# Designing a nanobody against an EthD domain-containing protein

The target was an EthD domain-containing protein from the fungal group leotiomyceta, and the sequence used may represent a single domain of it. The site was a largely helical surface on which hydrophobic side chains lay among charged ones, many of them acidic.

Target sequence: MIRLGIYVKRHPSLTSEEFHERWSKVHGVLVKGWLAEKGIYRYTQYHTPPEMTSQTLGIHDGAGILDFDGHAEVTVPNIDVLKKLVEDNFFSEFAKPDEAALVDLSSVMRTIGYEEIHIDQGKVIEI

Starting nanobody (VHH, 113 residues): QVQLQESGGGLVQAGGSLRLSCAASGNIDEIEYMGWYRQAPGKEREFVAAIDVLGDTGYADSVKGRFTISRDNAKNTVYLQMNSLKPEDTAVYYCASNAIPYWGQGTQVTVSS

Co-folded model of the target and the binder:
């Protein structure tokens, strides 16, 4: 399984609250049925508003905190799923324009890799 | 800067029809698409249908063939024609756009069996 991470800052026209509400309740709801239909195995939104960031300062020895408002992760069985997704008309007609209103597109950074699950829901996974 | 106003909800018998309206005002040049979402009691909000400025449409699978989204450019209004309504279509329907970060009040649709 291939995992794509997409790290973003919010569009400058949005407050933190507006970004997190819109991402969760508008953008996520717009795309999640379509993503599942097109073969996305897992889609998650990782929200990092400032109040969450401050909760861990005493734990990580002041180690650097990435300056993003959040990141999305999609898991796919192969890269062709991602290629077909961006070629689908729903992407260009709805998903992309909604993303452009939500995100500072110049801020987007990506990771591409794979996931190993060693513990899931508190249970050791033998891999 | 963009305002959306939903209307047209009501009570209807199963198998019936209803048309929802969403009027847009303000900086409408910022709109690239408008769409409908719905939320039934105790359920997550879900996507229903959307239409872009070119008139291209997208639908959730649960409503394909029964619901039709359309646009009147002269009135800056999007319509959702809902036919063959089922009790599971009962929800508050919300209009949304790429240009608005928040939800309006919505319009209640109730389908009785």
């Amino acid at each position: 399984m291939i995992r794509l991470g997409i790290y973003v800052k919010r569009h400058p026209s949005l407050t933190s609250e507006e970004f997190h509400e819109r991402w969760s309740k508008v953008h996520g709801v717009l795309v999640k049925g379509w993503l599942a239909e097109k073969g996305i195995y897992r889609y998650t939104q990782y929200h990092t508003p400032p109040e969450m960031t401050s909760q861990t300062l005493g734990i990580h020895d002041g180690a650097g905190i990435l300056d993003f408002d959040g990141h999305a992760e999609v898991t796919v069985p192969n890269i062709d799923v991602l290629k077909k997704l961006v070629e689908d008309n729903f992407f260009s007609e709805f998903a992309k324009p909604d993303e452009a209103a939500l995100v500072d597109l110049s801020s987007v950074m990506r990771t591409i890799g794979y996931e190993e699950i060693h513990i899931d829901q508190g249970k050791v996974i033998e891999i | 800067q963009v305002q959306l106003q939903e209307s047209g909800g009501g009570l209807v018998q199963a198998g019936g029809s209803l048309r929802l309206s969403c009027a847009a005002s303000g900086n409408i040049d910022e709109i690239e698409y408008m769409g409908w979402y719905r939320q039934a009691p105790g359920k997550e909000r879900e996507f229903v249908a959307a239409i872009d400025v070119l008139g291209d449409t997208g639908y959730a699978d649960s409503v394909k063939g029964r619901f039709t989204i359309s646009r009147d450019n002269a009135k800056n209004t999007v319509y959702l024609q809902m036919n063959s309504l089922k009790p599971e279509d009962t929800a508050v329907y919300y209009c949304a756009s790429n240009a608005i970060p928040y939800w309006g009040q919505g319009t209640q649709v109730t389908v009785s069996s």

Residues are numbered sequentially along each chain, not by an antibody convention. All structures and changes in binding described here were computed, and none was measured.

In the starting model, the nanobody's CDR3 lay against target R22, while framework residues Y37, F47 and W103 covered target K25, V26, V29, L30 and F90. CDR1 and CDR2 faced the stretch from target E93 to D98. Each step was made on the running best and compared with it.

## Step 1: N98T

N98T, in CDR3, was predicted to strengthen binding. The asparagine had made a backbone hydrogen bond to target R22, whereas the threonine only brushed target R22, P97, D98 and A101. Nearby, binder Y102 gained packing against target E21. A β-branched residue may have settled the loop differently, though these contacts do not fully explain the gain. The variant became the running best.

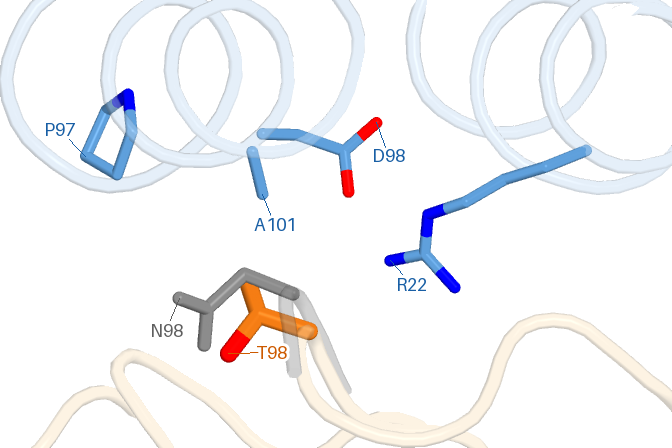
N98T is shown near target R22, P97, D98 and A101, with the old side chain in gray, the new one in orange and target residues in blue. Each close-up shows one of several predicted models, with close polar atoms joined by dashes; some don't hold up in repeat predictions, and the text doesn't count them.

## Step 2: Y33L

With Y33L, in CDR1, the nanobody was expected to be a much weaker binder. The tyrosine had packed against target L30, F94 and D98 and hydrogen-bonded to that aspartate. Leucine is shorter and has no hydroxyl, and the variant could not be placed reliably on the target. Y33 was retained.

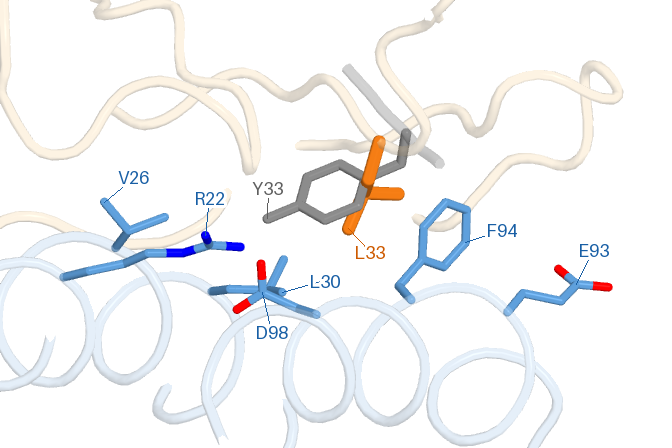
Y33L is shown with target R22, V26, L30, E93, F94 and D98.

## Step 3: G58W

G58W came out far behind in the prediction. This CDR2 glycine had only grazed target F94, and with tryptophan no dependable binding mode emerged. There was probably too little room for an indole ring, so the glycine stayed.

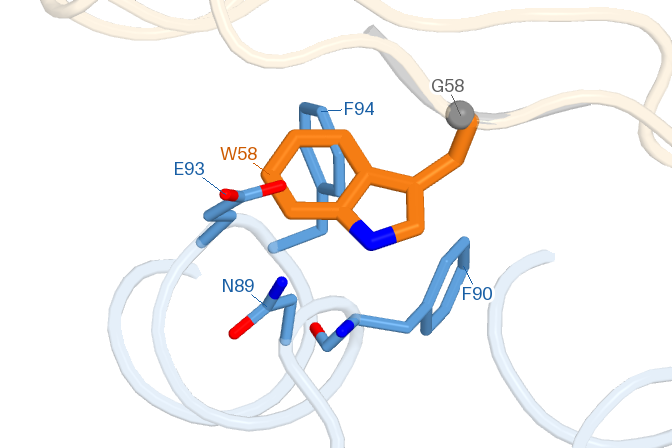
G58W is overlaid on the earlier design's pose, beside target N89, F90, E93 and F94.

## Step 4: Y102F

Y102F left predicted binding about the same. Both aromatic residues packed against target E18 and E21 from CDR3, suggesting that the hydroxyl added little in this design. The running best kept its tyrosine.

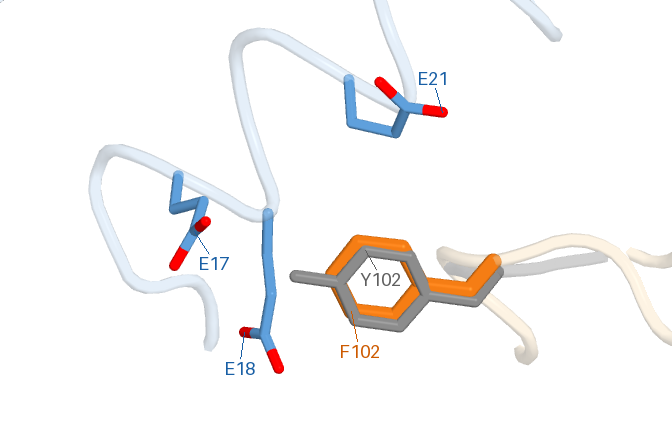
Y102F is shown beside target E17, E18 and E21.

## Step 5: Y33R

Y33R was predicted to weaken binding sharply. Arginine might in principle have paired with target D98, but it also put a charge where the tyrosine ring had met hydrophobic target L30 and F94. That may be why the model failed to settle on a complex. The substitution was dropped.

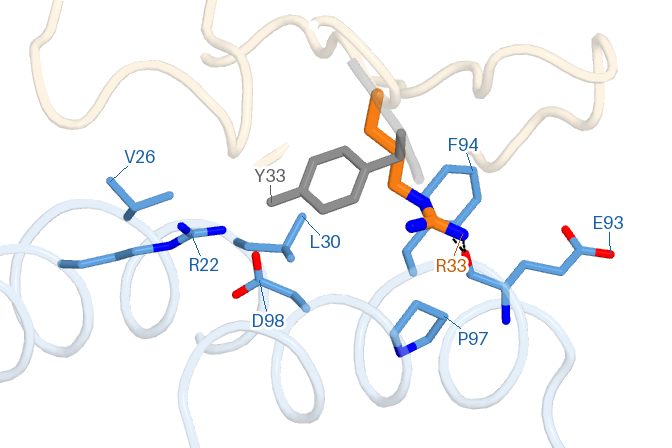
Y33R is shown among target R22, V26, L30, E93, F94, P97 and D98.

## Step 6: I51V + Y102W

The I51V + Y102W variant was predicted to bind far worse. Binder I51, in CDR2, had made only marginal contact with target F94, while Y102 had rested on target E18 and E21. The variant's placement was uncertain, and either the smaller residue at 51 or the larger ring at 102 could have been responsible. Neither was kept.

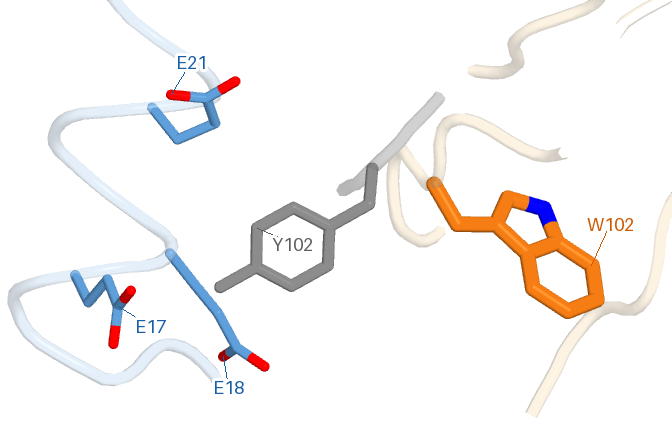
Y102W is shown beside target E17, E18 and E21.

## Step 7: D52N

D52N, in CDR2, came out ahead in the prediction. The aspartate had sat close to the like charge of target E93, and the asparagine packed against target F94. An amide keeps nearly the same shape without the charge, so relief of repulsion is a likely explanation. In CDR3, binder Y102 gained a hydrogen bond to target E18 and lost its packing on E21. D52N joined N98T in the running best.

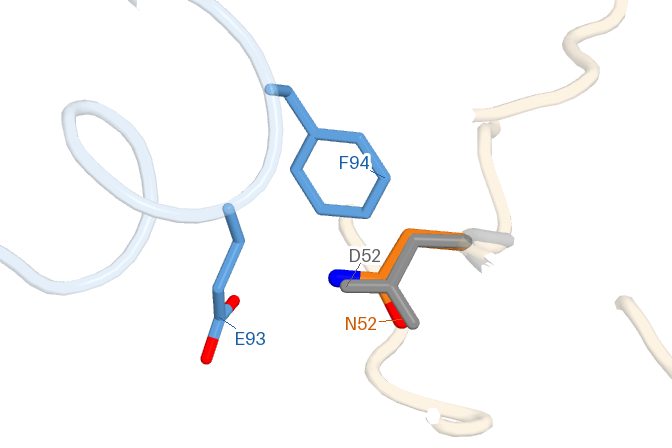
D52N is shown next to target E93 and F94.

## Step 8: N52R + G58R

Together, N52R + G58R were predicted to weaken binding greatly. Binder N52 had packed on target F94, and G58 had lightly touched target F90 and F94. Although positive charge might suit nearby target E93, no convincing complex formed. The long side chains may have crowded the phenylalanines, but their effects could not be separated. Both were discarded.

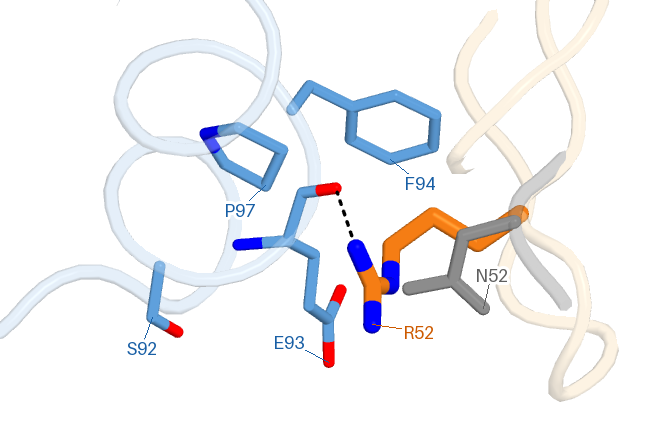
N52R is shown with target S92, E93, F94 and P97.

## Step 9: Y33I + P101V

Y33I + P101V was expected to be a stronger binder. In CDR1, isoleucine gave up the tyrosine's contact with target L30 and its hydrogen bond to target D98, and packed on target F94, P97 and D98. In CDR3, valine kept the proline's contact with target E18 and also reached E21.

Elsewhere, binder T98 gained a backbone hydrogen bond to target R22, binder Y102 moved from target E18 to E21, and binder F47 lost its packing on target V29. Neither substitution was tried alone, so the credit belongs to the pair, which did show that a tyrosine hydrogen bond at 33 was dispensable. Both entered the running best.

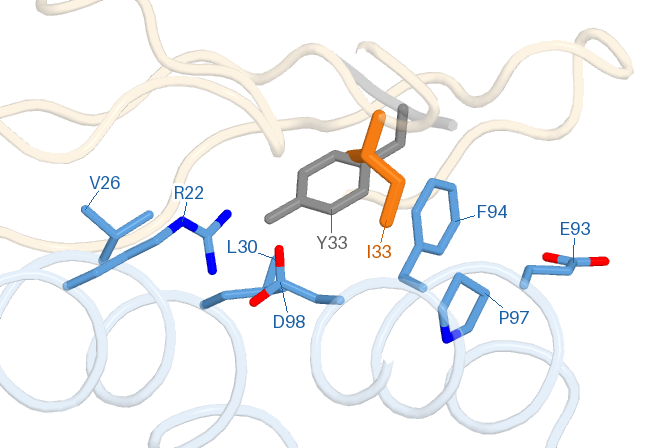
Y33I is shown among target R22, V26, L30, E93, F94, P97 and D98.

## Step 10: V101I

V101I was predicted to bind much worse. The valine had packed on target E18 and E21, whereas isoleucine packed on E18 and R22. The extra methylene may have disturbed the fit around target R22, which held the CDR3 backbone. Valine remained.

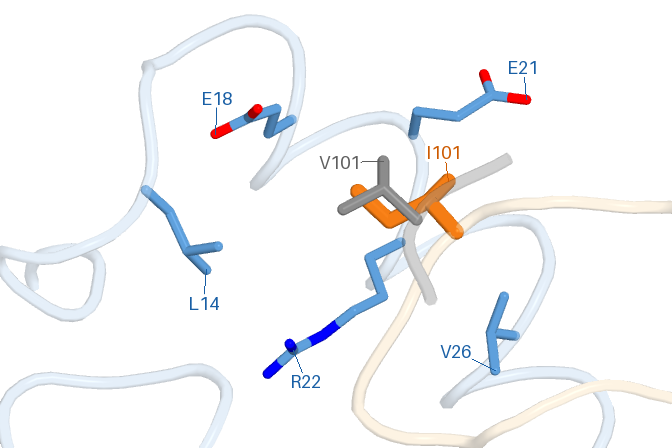
V101I is shown with target L14, E18, E21, R22 and V26.

## Step 11: I33L + D56I

I33L + D56I fell far behind in the prediction. Binder I33 had packed on target F94, P97 and D98, and D56, in CDR2, had lain against target E93 despite their like charges. The variant had no well-defined position on the target. Leucine at 33 had already fared poorly in step 2, but this pair alone could not assign the loss. The running best was unchanged.

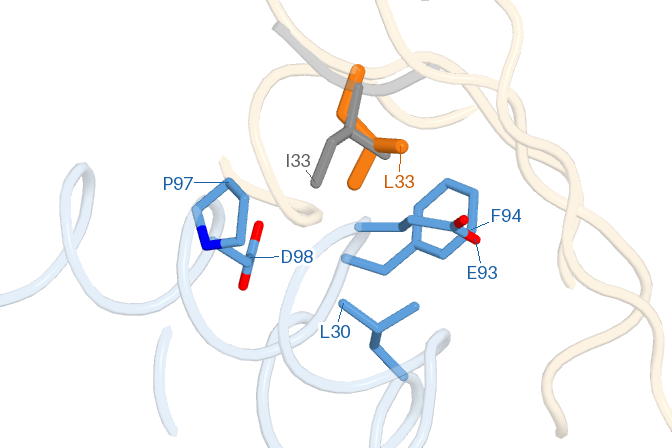
I33L is overlaid on the earlier design's pose, with target L30, E93, F94, P97 and D98.

## Step 12: I33L + S97D

I33L + S97D was also expected to be a far weaker binder. Besides altering the packing on target F94 and P97, it replaced a CDR3 serine whose backbone hydrogen-bonded to target R22. No trustworthy complex was obtained, and the aspartate's own effect remained unknown. Every variant with leucine at 33 had fared badly, which suggests that shape mattered there as well as hydrophobicity. Neither substitution was carried forward.

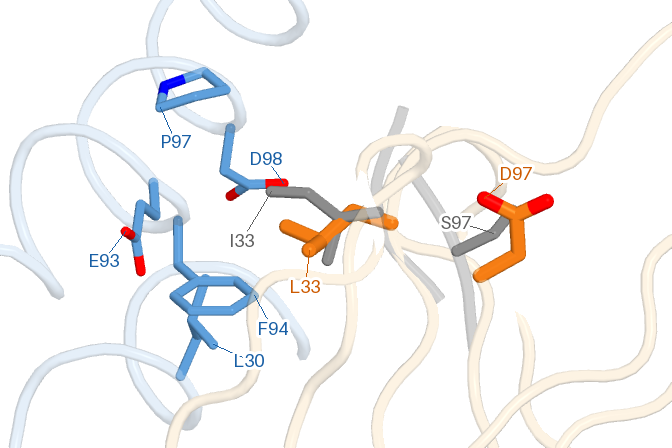
The I33L + S97D variant is shown with target L30, E93, F94, P97 and D98.

## Step 13: D56I

On its own, D56I was predicted to weaken binding markedly. Isoleucine still packed on target E93 and removed the clash of charges. However, binder N52 traded its hydrogen bond to the E93 backbone for a different one to that residue and lost contact with target F94, while binder I33 lost its packing on target D98. The aspartate may have helped to position its neighbours, outweighing the repulsion. D56 stayed.

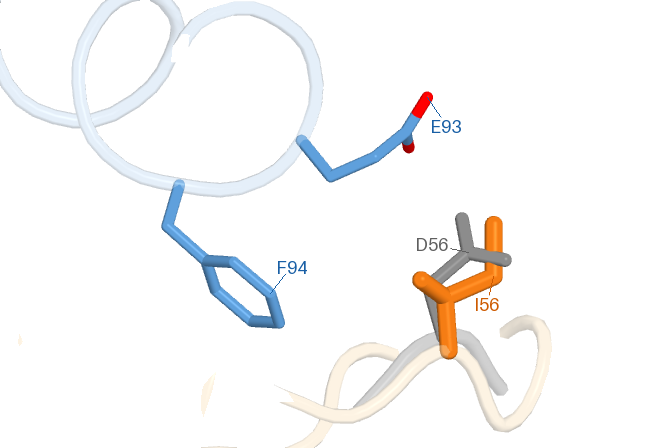
D56I is shown next to target E93 and F94.

## Step 14: I100A

The prediction put I100A well behind the running best. The backbone of this CDR3 isoleucine had hydrogen-bonded to target R22, which the alanine scarcely reached. Packing was also lost between binder I33 and target D98, binder Y37 and target L30, and binder N52 and target F94. Since alanine has the same backbone groups, the larger side chain probably supported the loop's shape. It was retained.

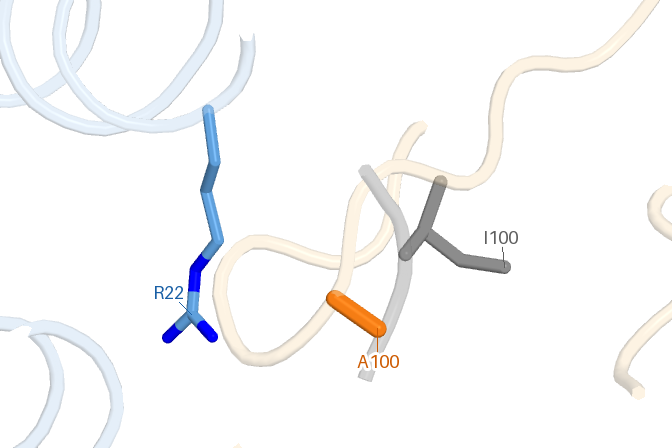
I100A is shown beside target R22.

## Step 15: Y102N

Y102N was predicted to bind far worse. The tyrosine had packed on target E21, but asparagine made no lasting contact with the target, and neighbouring binder V101 lost E21 too. Given that phenylalanine was tolerated in step 4, the ring appears to have been the useful feature. Y102 was kept.

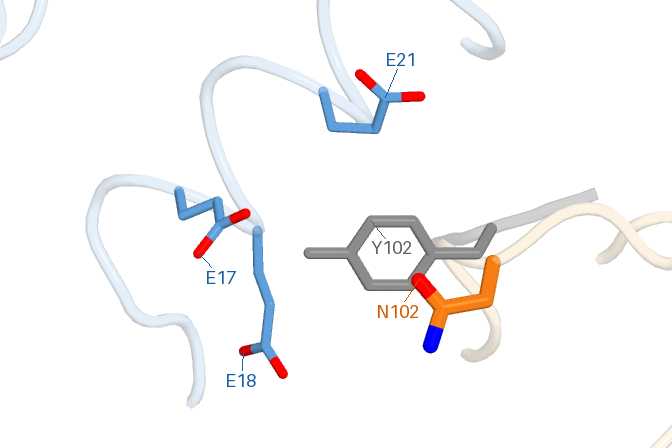
Y102N is shown beside target E17, E18 and E21.

## Step 16: N52G

With N52G, a much weaker binder was expected. The asparagine had hydrogen-bonded to the backbone of target E93 and packed on F94. Glycine removed the side chain and may have loosened CDR2, and the binding mode became uncertain. Lack of charge was apparently not sufficient here, and N52 remained.

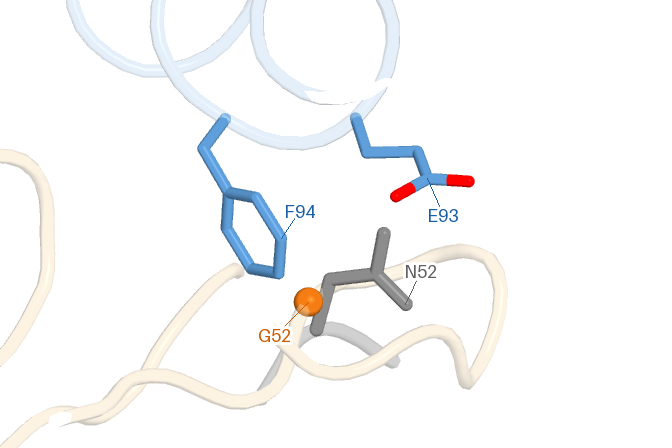
N52G is overlaid on the earlier design's pose, next to target E93 and F94.

## Step 17: D56Y

D56Y was predicted to weaken binding severely. It replaced the aspartate lying against target E93 with a large ring, and the model found no secure placement. As with isoleucine, a bulkier, less polar residue seemed to suit this position poorly. The substitution was not adopted.

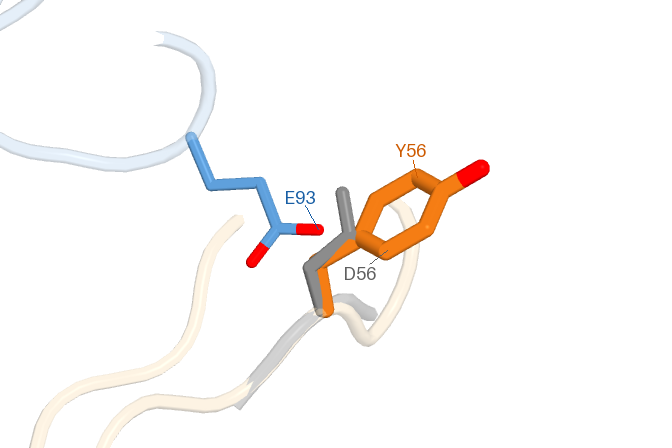
D56Y is overlaid on the earlier design's pose, beside target E93.

## The resulting design

The best design overall came from step 9 and carried Y33I + D52N + N98T + P101V. It was predicted to bind far better than the starting nanobody, with moderate confidence in the modelled interface.

Final sequence: QVQLQESGGGLVQAGGSLRLSCAASGNIDEIEIMGWYRQAPGKEREFVAAINVLGDTGYADSVKGRFTISRDNAKNTVYLQMNSLKPEDTAVYYCASTAIVYWGQGTQVTVSS

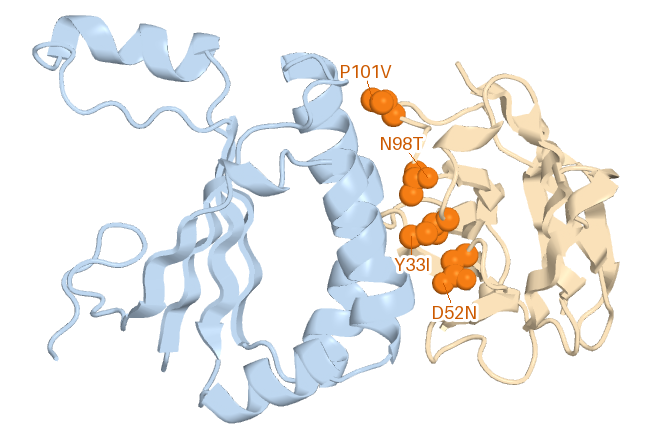
The final complex is shown with the target in pale blue, the binder in pale orange and the side chains that differ from the start as orange spheres.

## What this target wants from a binder

Around target F94 and P97, the predictions favored closely fitting side chains: isoleucine at binder position 33, introduced together with valine at 101, and the neutral amide of asparagine at 52. Aspartate at 56 was preferred to isoleucine or tyrosine, despite its proximity to target E93.

Along target E18, E21 and R22, they favored a CDR3 that offered backbone hydrogen bonds to the arginine from S97, T98 and I100. Valine suited position 101, and tyrosine or phenylalanine suited 102. Binder framework residues Y37, F47 and W103 covered the hydrophobic patch of target V26, V29, L30 and F90, and binder E44 formed a salt bridge with target K32, although none of these was varied.

The predictions argued against leucine or arginine at binder position 33, aspartate or glycine at 52, bulk at 58, isoleucine at 101, and smaller residues at 100 or 102.